Scientist: An arginine stands out on a target loop, at the rim of a largely hydrophobic site. The target is a STAS/SEC14 domain-containing protein from Pontibacter, and the design is a helical minibinder of 73 residues.

The target sequence is: MILYSDHIIRLEYDPACDLLLTSLTVAREYDVKEVRSAFLSIITHVNEYNITSLLLDFTRNTLDLQAGEYKVTVAQLTVGLLQTSLRKVARVSTADPIREEKIASMLQDIQTAVPLPIQVKMFPTKEAALQWLLGA

The starting binder is: SILEFFSDDSPVEILKIKIKVFKSLVEKLKSLVKKLKAQGGKDPKLIEKLTRTISALQVMVFMYREKIKEANQ

The two are predicted to dock like this:
Amino acid sequence: MILYSDHIIRLEYDPACDLLLTSLTVAREYDVKEVRSAFLSIITHVNEYNITSLLLDFTRNTLDLQAGEYKVTVAQLTVGLLQTSLRKVARVSTADPIREEKIASMLQDIQTAVPLPIQVKMFPTKEAALQWLLGA
Amino acid sequence: SILEFFSDDSPVEILKIKIKVFKSLVEKLKSLVKKLKAQGGKDPKLIEKLTRTISALQVMVFMYREKIKEANQ
């Protein structure tokens, strides 16, 4: 069922598996401020509905952020999600290897500095991400 | 709060103080978790919440260090 939708983000909830699916509503450029706003909405709903599994599909953002911007936004999301009951995050990767290397490097830097009690995995498709979240 | 973390534009000297304070709090919380586990882990929800708080504080320390690095460039 759709919990929330606006001009930036759509949040779909599956209570059978405590799953929140998140996606950008339109294929366009989303700047860092809009991405942070979407992350705050995600954190709020993960907390409110006691979500344990999260799918992140931000592939519709056509703007590649700077490495420093990714560092800040990934850390902010991580801090927010650590204050919830979340266990698993599946992120759908873009087809852009330069963007994906920046994001993977930032997540690795955080995980090297801090042991995180949340499993985070990257998947080339939404379907693969869902299979992993559902236990496949 | 998450909003305070997102908008923290403090000068380098304040960030250094926050790092010291957060690291001290991390050590106190780790000691409390160790004590709770030694008592048989009789409140596992509290232990999990404290563990997640420790991780969140450590990510905040990591990001304050990154902000100090950027300010020195």
């Amino acid at each position: 069922m759709i919990l929330y939708s606006d001009h930036i983000i759509r949040l779909e909830y599956d209570p059978a598996c405590d799953l929140l699916l998140t996606s950008l509503t339109v294929a366009r450029e989303y700047d860092v401020k809009e991405v942070r706003s979407a992350f705050l909405s995600i954190i709020t709903h993960v907390n409110e509905y006691n979500i344990t599994s999260l799918l992140l599909d931000f592939t519709r953002n056509t703007l590649d952020l700077q490495a420093g911007e990714y560092k800040v936004t990934v850390a902010q999301l991580t801090v927010g999600l650590l204050q919830t009951s979340l266990r698993k995050v599946a992120r759908v990767s873009t087809a852009d290897p330069i963007r994906e290397e920046k994001i993977a490097s930032m997540l690795q830097d955080i995980q090297t500095a801090v042991p995180l009690p949340i499993q985070v995995k990257m998947f080339p498709t939404k379907e693969a991400a869902l299979q992993w979240l559902l236990g496949a | 709060s998450i909003l305070e973390f997102f908008s923290d534009d403090s000068p380098v000297e304040i960030l250094k103080i926050k790092i010291k304070v957060f690291k001290s709090l991390v050590e106190k919380l780790k000691s409390l978790v160790k004590k709770l586990k030694a008592q048989g882990g009789k409140d596992p929800k509290l232990i999990e919440k404290l563990t997640r708080t420790i991780s969140a504080l450590q990510v905040m320390v990591f990001m304050y260090r990154e902000k100090i690095k950027e300010a020195n460039q």

Colleague: Every structure and binding effect here is computed, and none is measured. The binder's third helix runs across the site, while its first helix touches the target around Leu40 and Gln76. Each variant adds substitutions to the incumbent, the best binder so far.

Scientist: Does Glu48Asp/Ser55Tyr make the binder stick better?

Colleague: No, predicted binding stays roughly where it was, so the start remains the incumbent. Both positions are on the third helix. The shorter Asp48 keeps the salt bridge to target Arg87. Tyr55 gives up serine's hydrogen bond to the backbone of target Pro115, but covers Val114, Pro115 and Pro117 as well as Leu82.

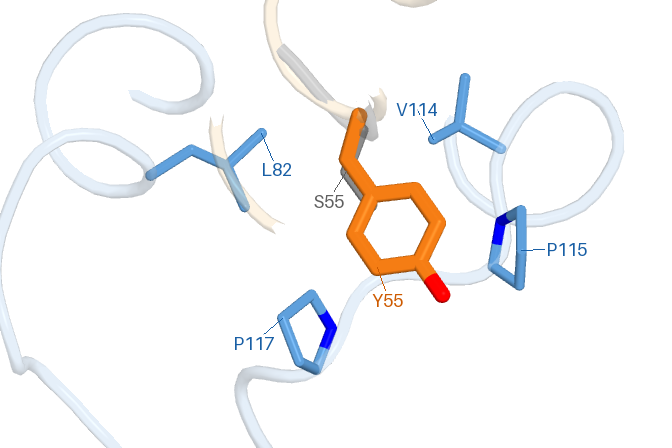
Ser55Tyr, with the old side chain gray, the new one orange, and target Leu82, Val114, Pro115 and Pro117 blue. These views use one predicted model apiece and draw its polar contacts as dashes; some don't hold up in repeat predictions, and the text doesn't count them.

Scientist: Might Ser55Tyr alone bind more poorly?

Colleague: No, it is predicted to bind better, and becomes the incumbent. The ring again lies against target Leu82, Val114, Pro115 and Pro117, probably burying nonpolar surface that serine leaves open. By comparison, Asp48 seems to cancel this gain in the previous variant.

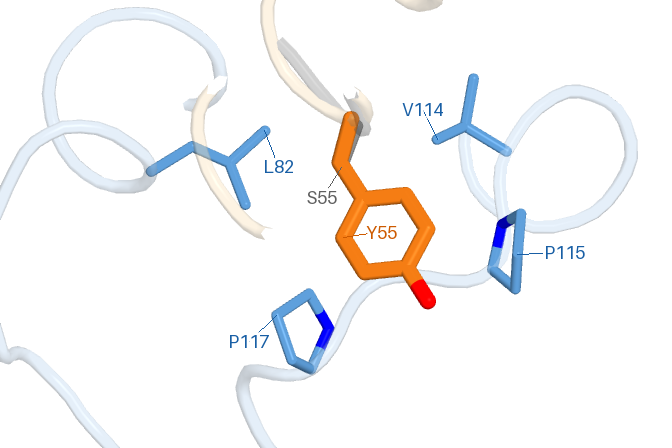
Ser55Tyr beside target Leu82, Val114, Pro115 and Pro117.

Scientist: Is Arg52Phe/Val59Pro better or worse than the incumbent?

Colleague: Far worse in the prediction, which finds no reliable bound arrangement. In the incumbent, Arg52 hydrogen-bonds to the target backbone at Thr84 and Leu86, and Val59 sits among target Ala75, Val79, Ile110 and Val114. Phenylalanine cannot make those bonds, and proline may disrupt the third helix. Either could be responsible.

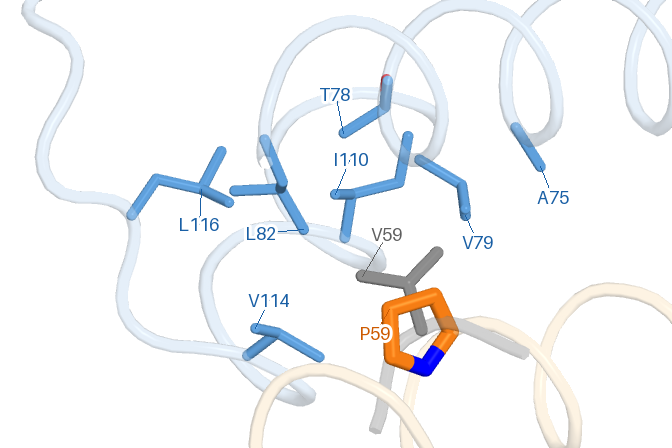
Val59Pro among target Ala75, Val79, Ile110 and Val114.

Scientist: Tighter or looser after Met63Trp?

Colleague: Neither, really, as modelled, so Met63 stays. From the third helix, methionine touches target Lys71, Val72 and Ala75, whereas tryptophan keeps only Val72. Binder Phe6 also leaves target Leu40 for Val72, Ala75 and Val79, so gains and losses may balance.

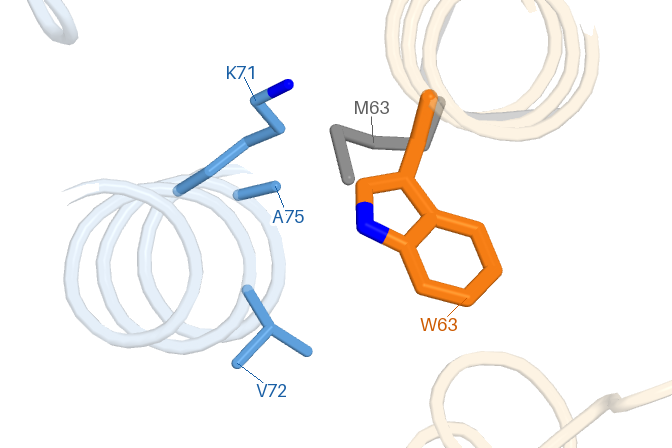
Met63Trp beside target Lys71, Val72 and Ala75.

Scientist: What is the expected effect of Glu48Trp/Arg52Gln?

Colleague: It is expected to diminish binding greatly. Trp48 loses the salt bridge to target Arg87 and only grazes Thr84. Gln52 brushes the target without arginine's backbone hydrogen bonds. Both polar links to this loop go together, so their costs cannot be separated.

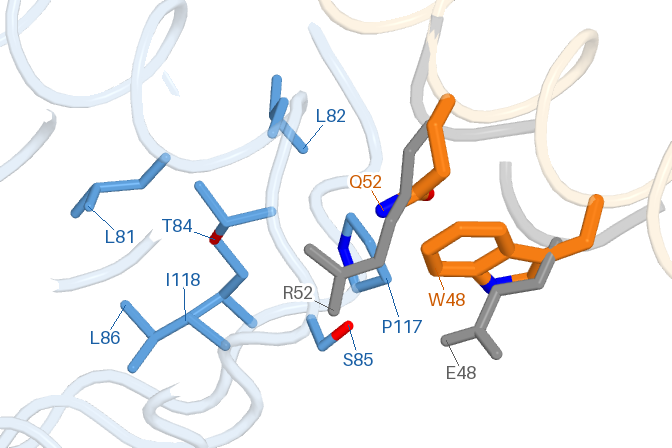
Glu48Trp/Arg52Gln near target Leu82, Thr84, Ser85 and Leu86.

Scientist: Is Tyr55His bad news for binding?

Colleague: Yes, predicted binding suffers. Histidine touches the same target residues as tyrosine and even adds a hydrogen bond to the backbone of Pro115. Serine makes that bond too, so tyrosine's larger, less polar ring appears to be worth more than the bond.

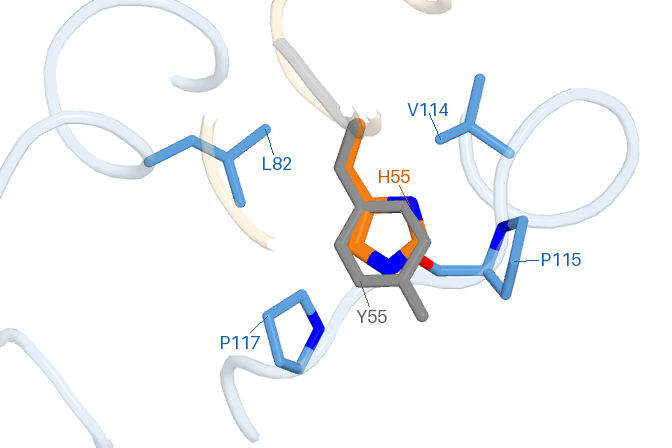
Tyr55His against target Leu82, Val114, Pro115 and Pro117.

Scientist: Does Glu48Tyr improve the binder's hold?

Colleague: No, it makes computed binding worse. Tyrosine merely skims target Ser85 and Leu86, and the salt bridge to Arg87 disappears. Binder Arg52 gains backbone hydrogen bonds to target Leu81 and Leu82, but these apparently do not make up for the charge pair.

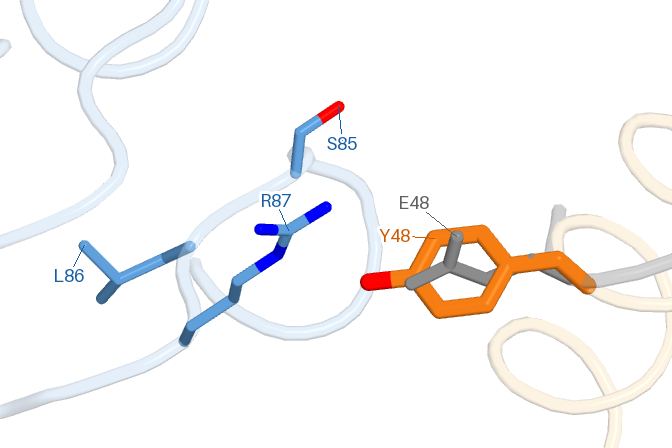
Glu48Tyr beside target Ser85, Leu86 and Arg87.

Scientist: Might Glu48Asp/Tyr55His be expected to bind more poorly?

Colleague: Yes, much poorer binding is expected. His55 makes the same contacts as it does alone, while Asp48 this time has no lasting hold on target Arg87. Aspartate is one carbon shorter than glutamate, which may make the bridge harder to maintain.

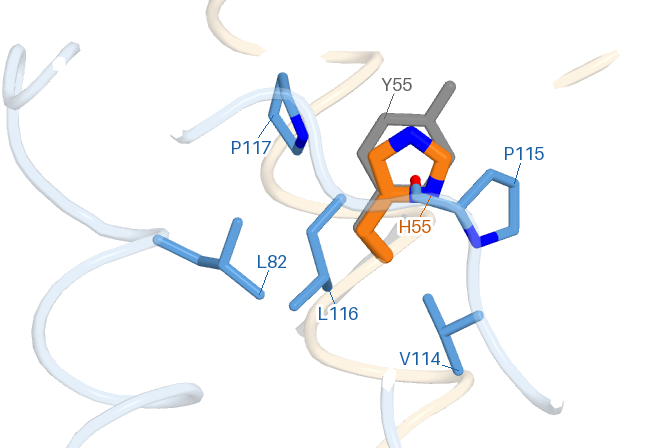
Tyr55His near target Leu82, Val114, Pro115 and Pro117.

Scientist: Tell me whether Phe6Tyr/Met63Asp leaves binding better or worse.

Colleague: Far worse by prediction, with no trustworthy placement of the binder. In the incumbent, Phe6 on the first helix rests against target Leu40 and Gln76, and tyrosine adds a hydroxyl there. Asp63 would put a charge where methionine meets target Val72 and Ala75. Burying either polar group could be costly, but neither is isolated here.

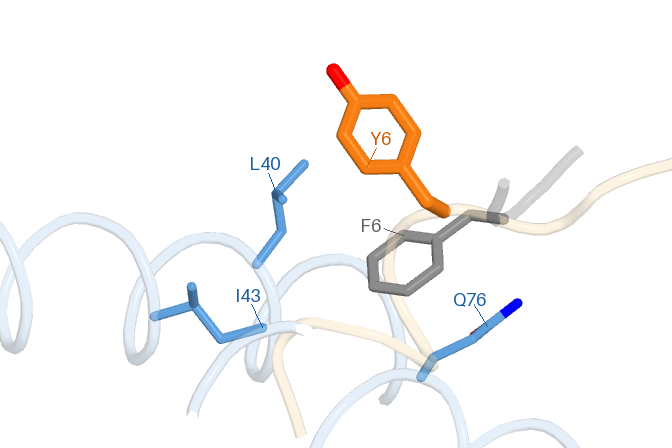
Phe6Tyr, laid onto the earlier design's pose, near target Leu40, Ile43 and Gln76.

Scientist: Tighter or looser with Arg52Ile/Gln58Tyr?

Colleague: Much looser, as predicted, and again no convincing complex emerges. Isoleucine cannot supply arginine's hydrogen bonds to the target loop. Further along the third helix, tyrosine adds bulk where Gln58 meets target Val114. Every replacement of Arg52 so far fares badly, though always alongside another substitution.

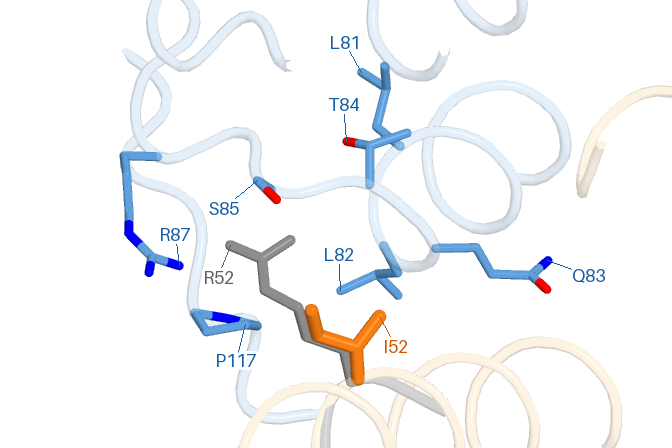
Arg52Ile, laid onto the earlier design's pose, near target Thr84, Ser85 and Arg87.

Scientist: What effect should Gln58Val/Met60Phe have?

Colleague: It is expected to weaken binding sharply. These third-helix positions still touch target Val114 and Val79, respectively, but binder Val59 loses target Ile110 and binder Phe62 loses target Ala113, while other contacts appear. That hardly explains so large a drop. Valine's low helix propensity or phenylalanine's rigid bulk might contribute.

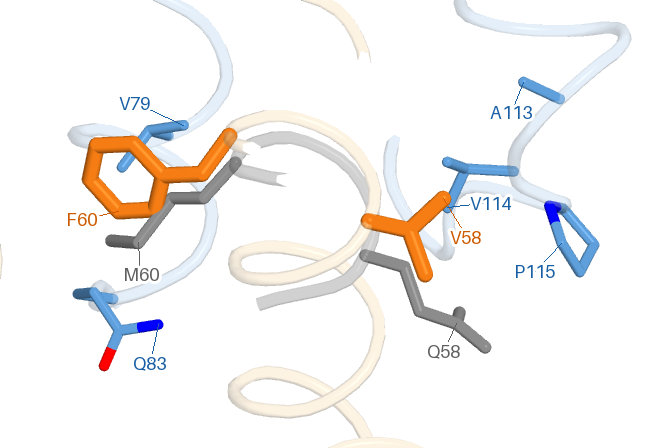
Gln58Val/Met60Phe near target Val79, Gln83, Ala113 and Val114.

Scientist: Does Ala56Trp hurt binding?

Colleague: Yes, modelled binding suffers badly. Alanine on the third helix fits against target Leu82, whereas tryptophan reaches to Val79 and Gln83. Binder Arg52 also trades its hydrogen bond to target Leu86 for one to Leu82, and loses Ser85 and Pro117. The helix probably needs a small residue here to seat closely.

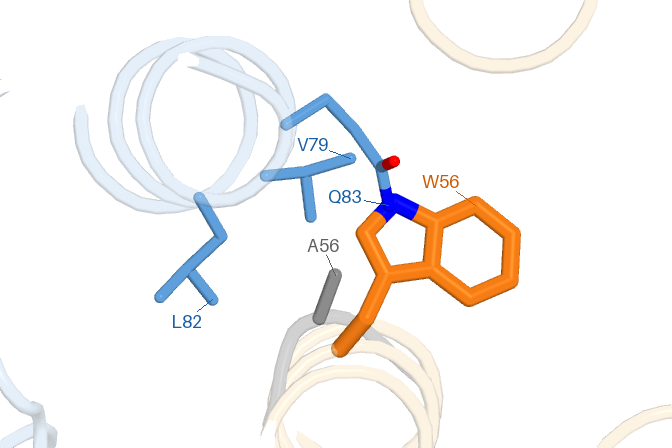
Ala56Trp beside target Val79, Leu82 and Gln83.

Scientist: Does Glu70Ile help the binder stick?

Colleague: Yes, it improves predicted binding and joins Tyr55 in the incumbent. Glu70, near the end of the third helix, has no stable partner, while isoleucine rests on target Gly68. Binder Phe62 also gains target Lys71 and Ala75. The benefit could come from packing or from removing a negative charge near target Glu69.

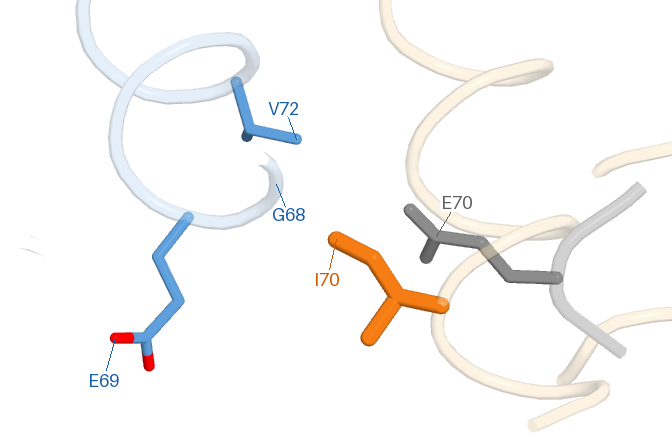
Glu70Ile near target Gly68, Glu69 and Val72.

Scientist: Might Phe5Leu/Phe22Arg bind less well?

Colleague: No, better binding is expected, and both substitutions carry forward. On the first helix, Leu5 keeps phenylalanine's contacts with target Gln76 and Val79 and adds a backbone hydrogen bond to Gln76. Position 22, on the second helix, makes no consistent target contact either way. The contacts point toward Leu5, but cannot assign it the credit.

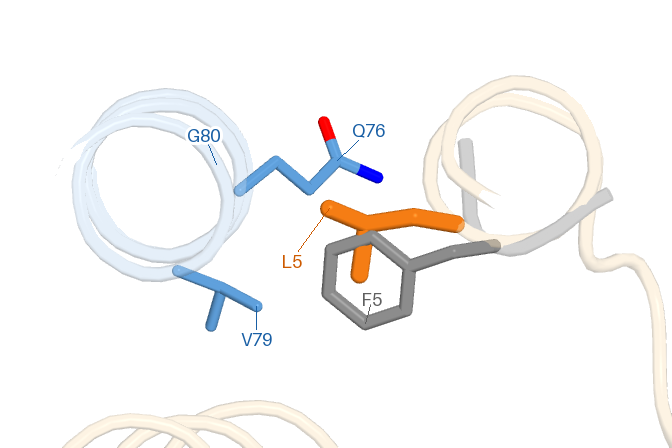
Phe5Leu beside target Gln76, Val79 and Gly80.

Scientist: Is Ile70Leu better or worse than this new incumbent?

Colleague: Neither; predicted binding looks about equal, and Ile70 stays. Leucine lies on target Gly68 just as isoleucine does, suggesting that side-chain branching matters little here.

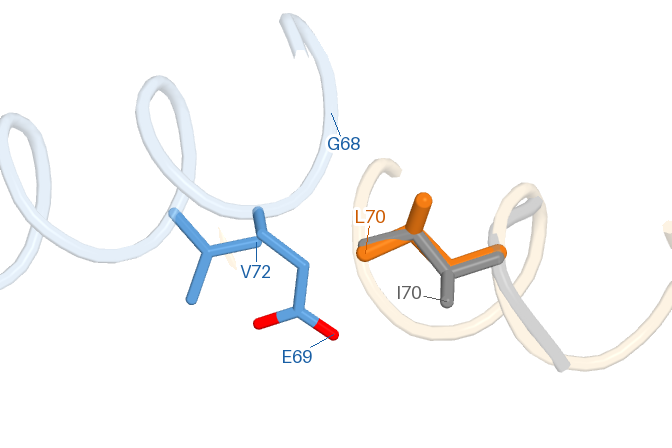
Ile70Leu near target Gly68, Glu69 and Val72.

Scientist: Tighter or looser after Phe6Tyr/Glu48Lys?

Colleague: Looser, in the prediction. Tyr6 retains the ring's current contacts with target Arg36, Phe39, Leu40, Ile43 and Gln76. Lys48 loses the bridge to target Arg87, and binder Arg52 loses a hydrogen bond to target Leu81. Reversing the charge near an arginine is the likelier cause, although the hydroxyl may contribute.

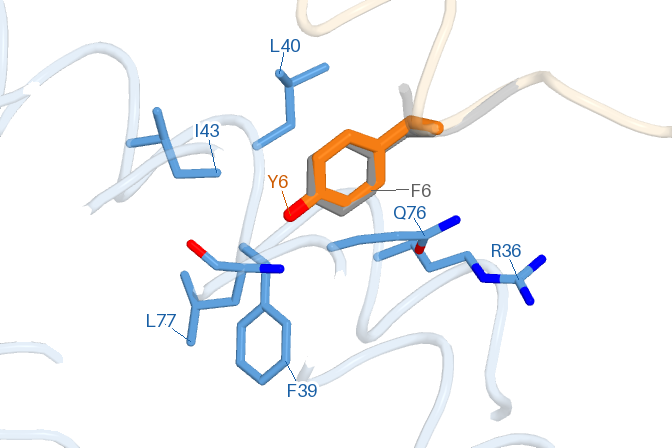
Phe6Tyr among target Arg36, Phe39, Leu40, Ile43 and Gln76.

Scientist: What is Leu5Ile/Phe62Asn expected to do?

Colleague: It is expected to reduce binding greatly, and the binder sits differently. In the incumbent, Phe62 on the third helix spans target Lys71, Asp109, Ile110 and Ala113, while Leu5 meets target Gln76 and Val79. Neither replacement keeps a steady contact. Small, polar asparagine probably cannot fill the ring's place, but Ile5 may share the blame.

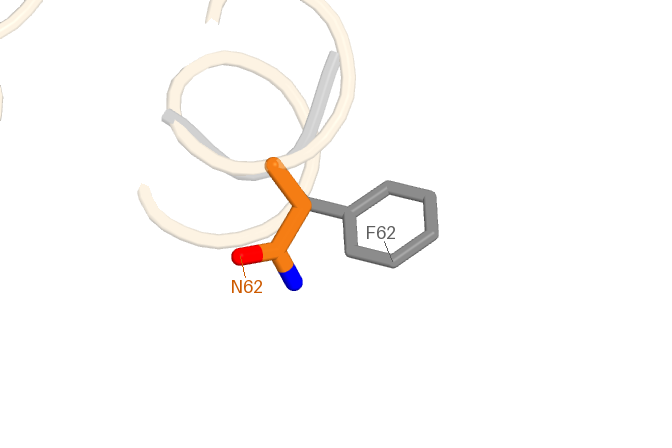
Phe62Asn, with the old binder laid onto the new pose and no target residue close enough to draw.

Scientist: Is Ile70Asn bad news?

Colleague: No, the prediction is neutral, and Ile70 remains. Asparagine still touches target Gly68 and hydrogen-bonds to its backbone. Since isoleucine, leucine and asparagine fare alike, reaching Gly68 without a negative charge seems more important than being hydrophobic.

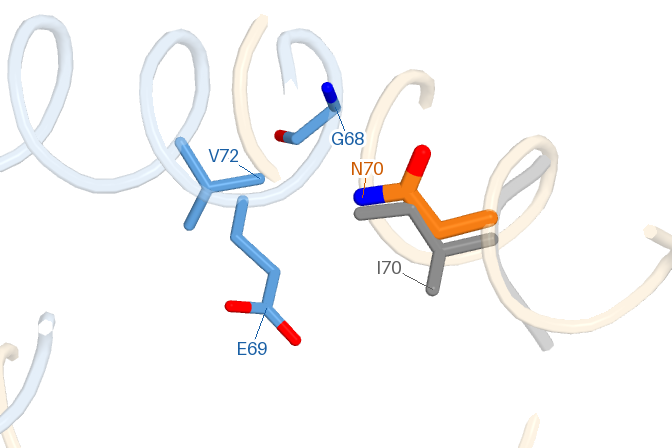
Ile70Asn near target Gly68, Glu69 and Val72.

Scientist: Does Leu5Phe/Phe62Lys make the binder stick better?

Colleague: No, it makes predicted binding far worse. The binder shifts, both positions lose their hold, and binder Ile2 leaves target Leu40 and Ile43. Earlier incumbents tolerate Phe5, so suspicion falls on Lys62, which replaces a broad ring with a positive charge near target Lys71. That remains an inference.

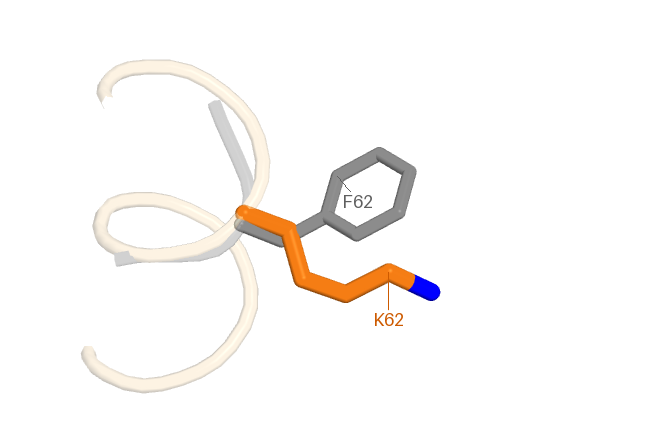
Phe62Lys, with the old binder laid onto the new pose and no target residue close enough to draw.

Scientist: Which design comes out best overall?

Colleague: The one carrying Phe5Leu/Phe22Arg/Ser55Tyr/Glu70Ile. It is predicted to bind far better than the start, with a confidently modelled interface.

Its sequence is: SILELFSDDSPVEILKIKIKVRKSLVEKLKSLVKKLKAQGGKDPKLIEKLTRTIYALQVMVFMYREKIKIANQ

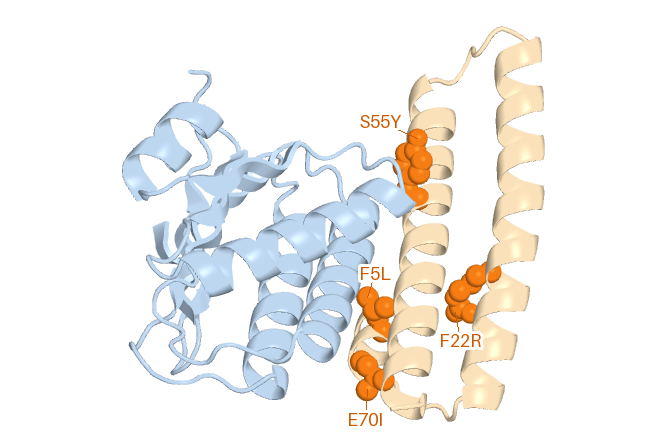
The final complex, with the target pale blue, the binder pale orange and side chains that differ from the start as orange spheres.

Scientist: So what does this target want from a binder?

Colleague: The predictions favor a nonpolar face on the third helix: a broad ring at 55 against target Pro115 and Pro117, a small residue at 56 against target Leu82, and hydrophobic side chains such as Val59, Met60, Phe62 and Met63. At the rim, they favor Glu48 paired with target Arg87, and Arg52 bonded to the target backbone. On the first helix, Ile2, Leu5 and Phe6 extend the packing, and position 70 does well with an uncharged residue reaching target Gly68.

They disfavor losing or shortening the acid at 48, histidine in place of Tyr55, and bulk at 56. Less certainly, because the substitutions come in pairs, they also argue against replacing Arg52 or Phe62, putting proline at 59, combining Val58 with Phe60, or placing an acid at 63.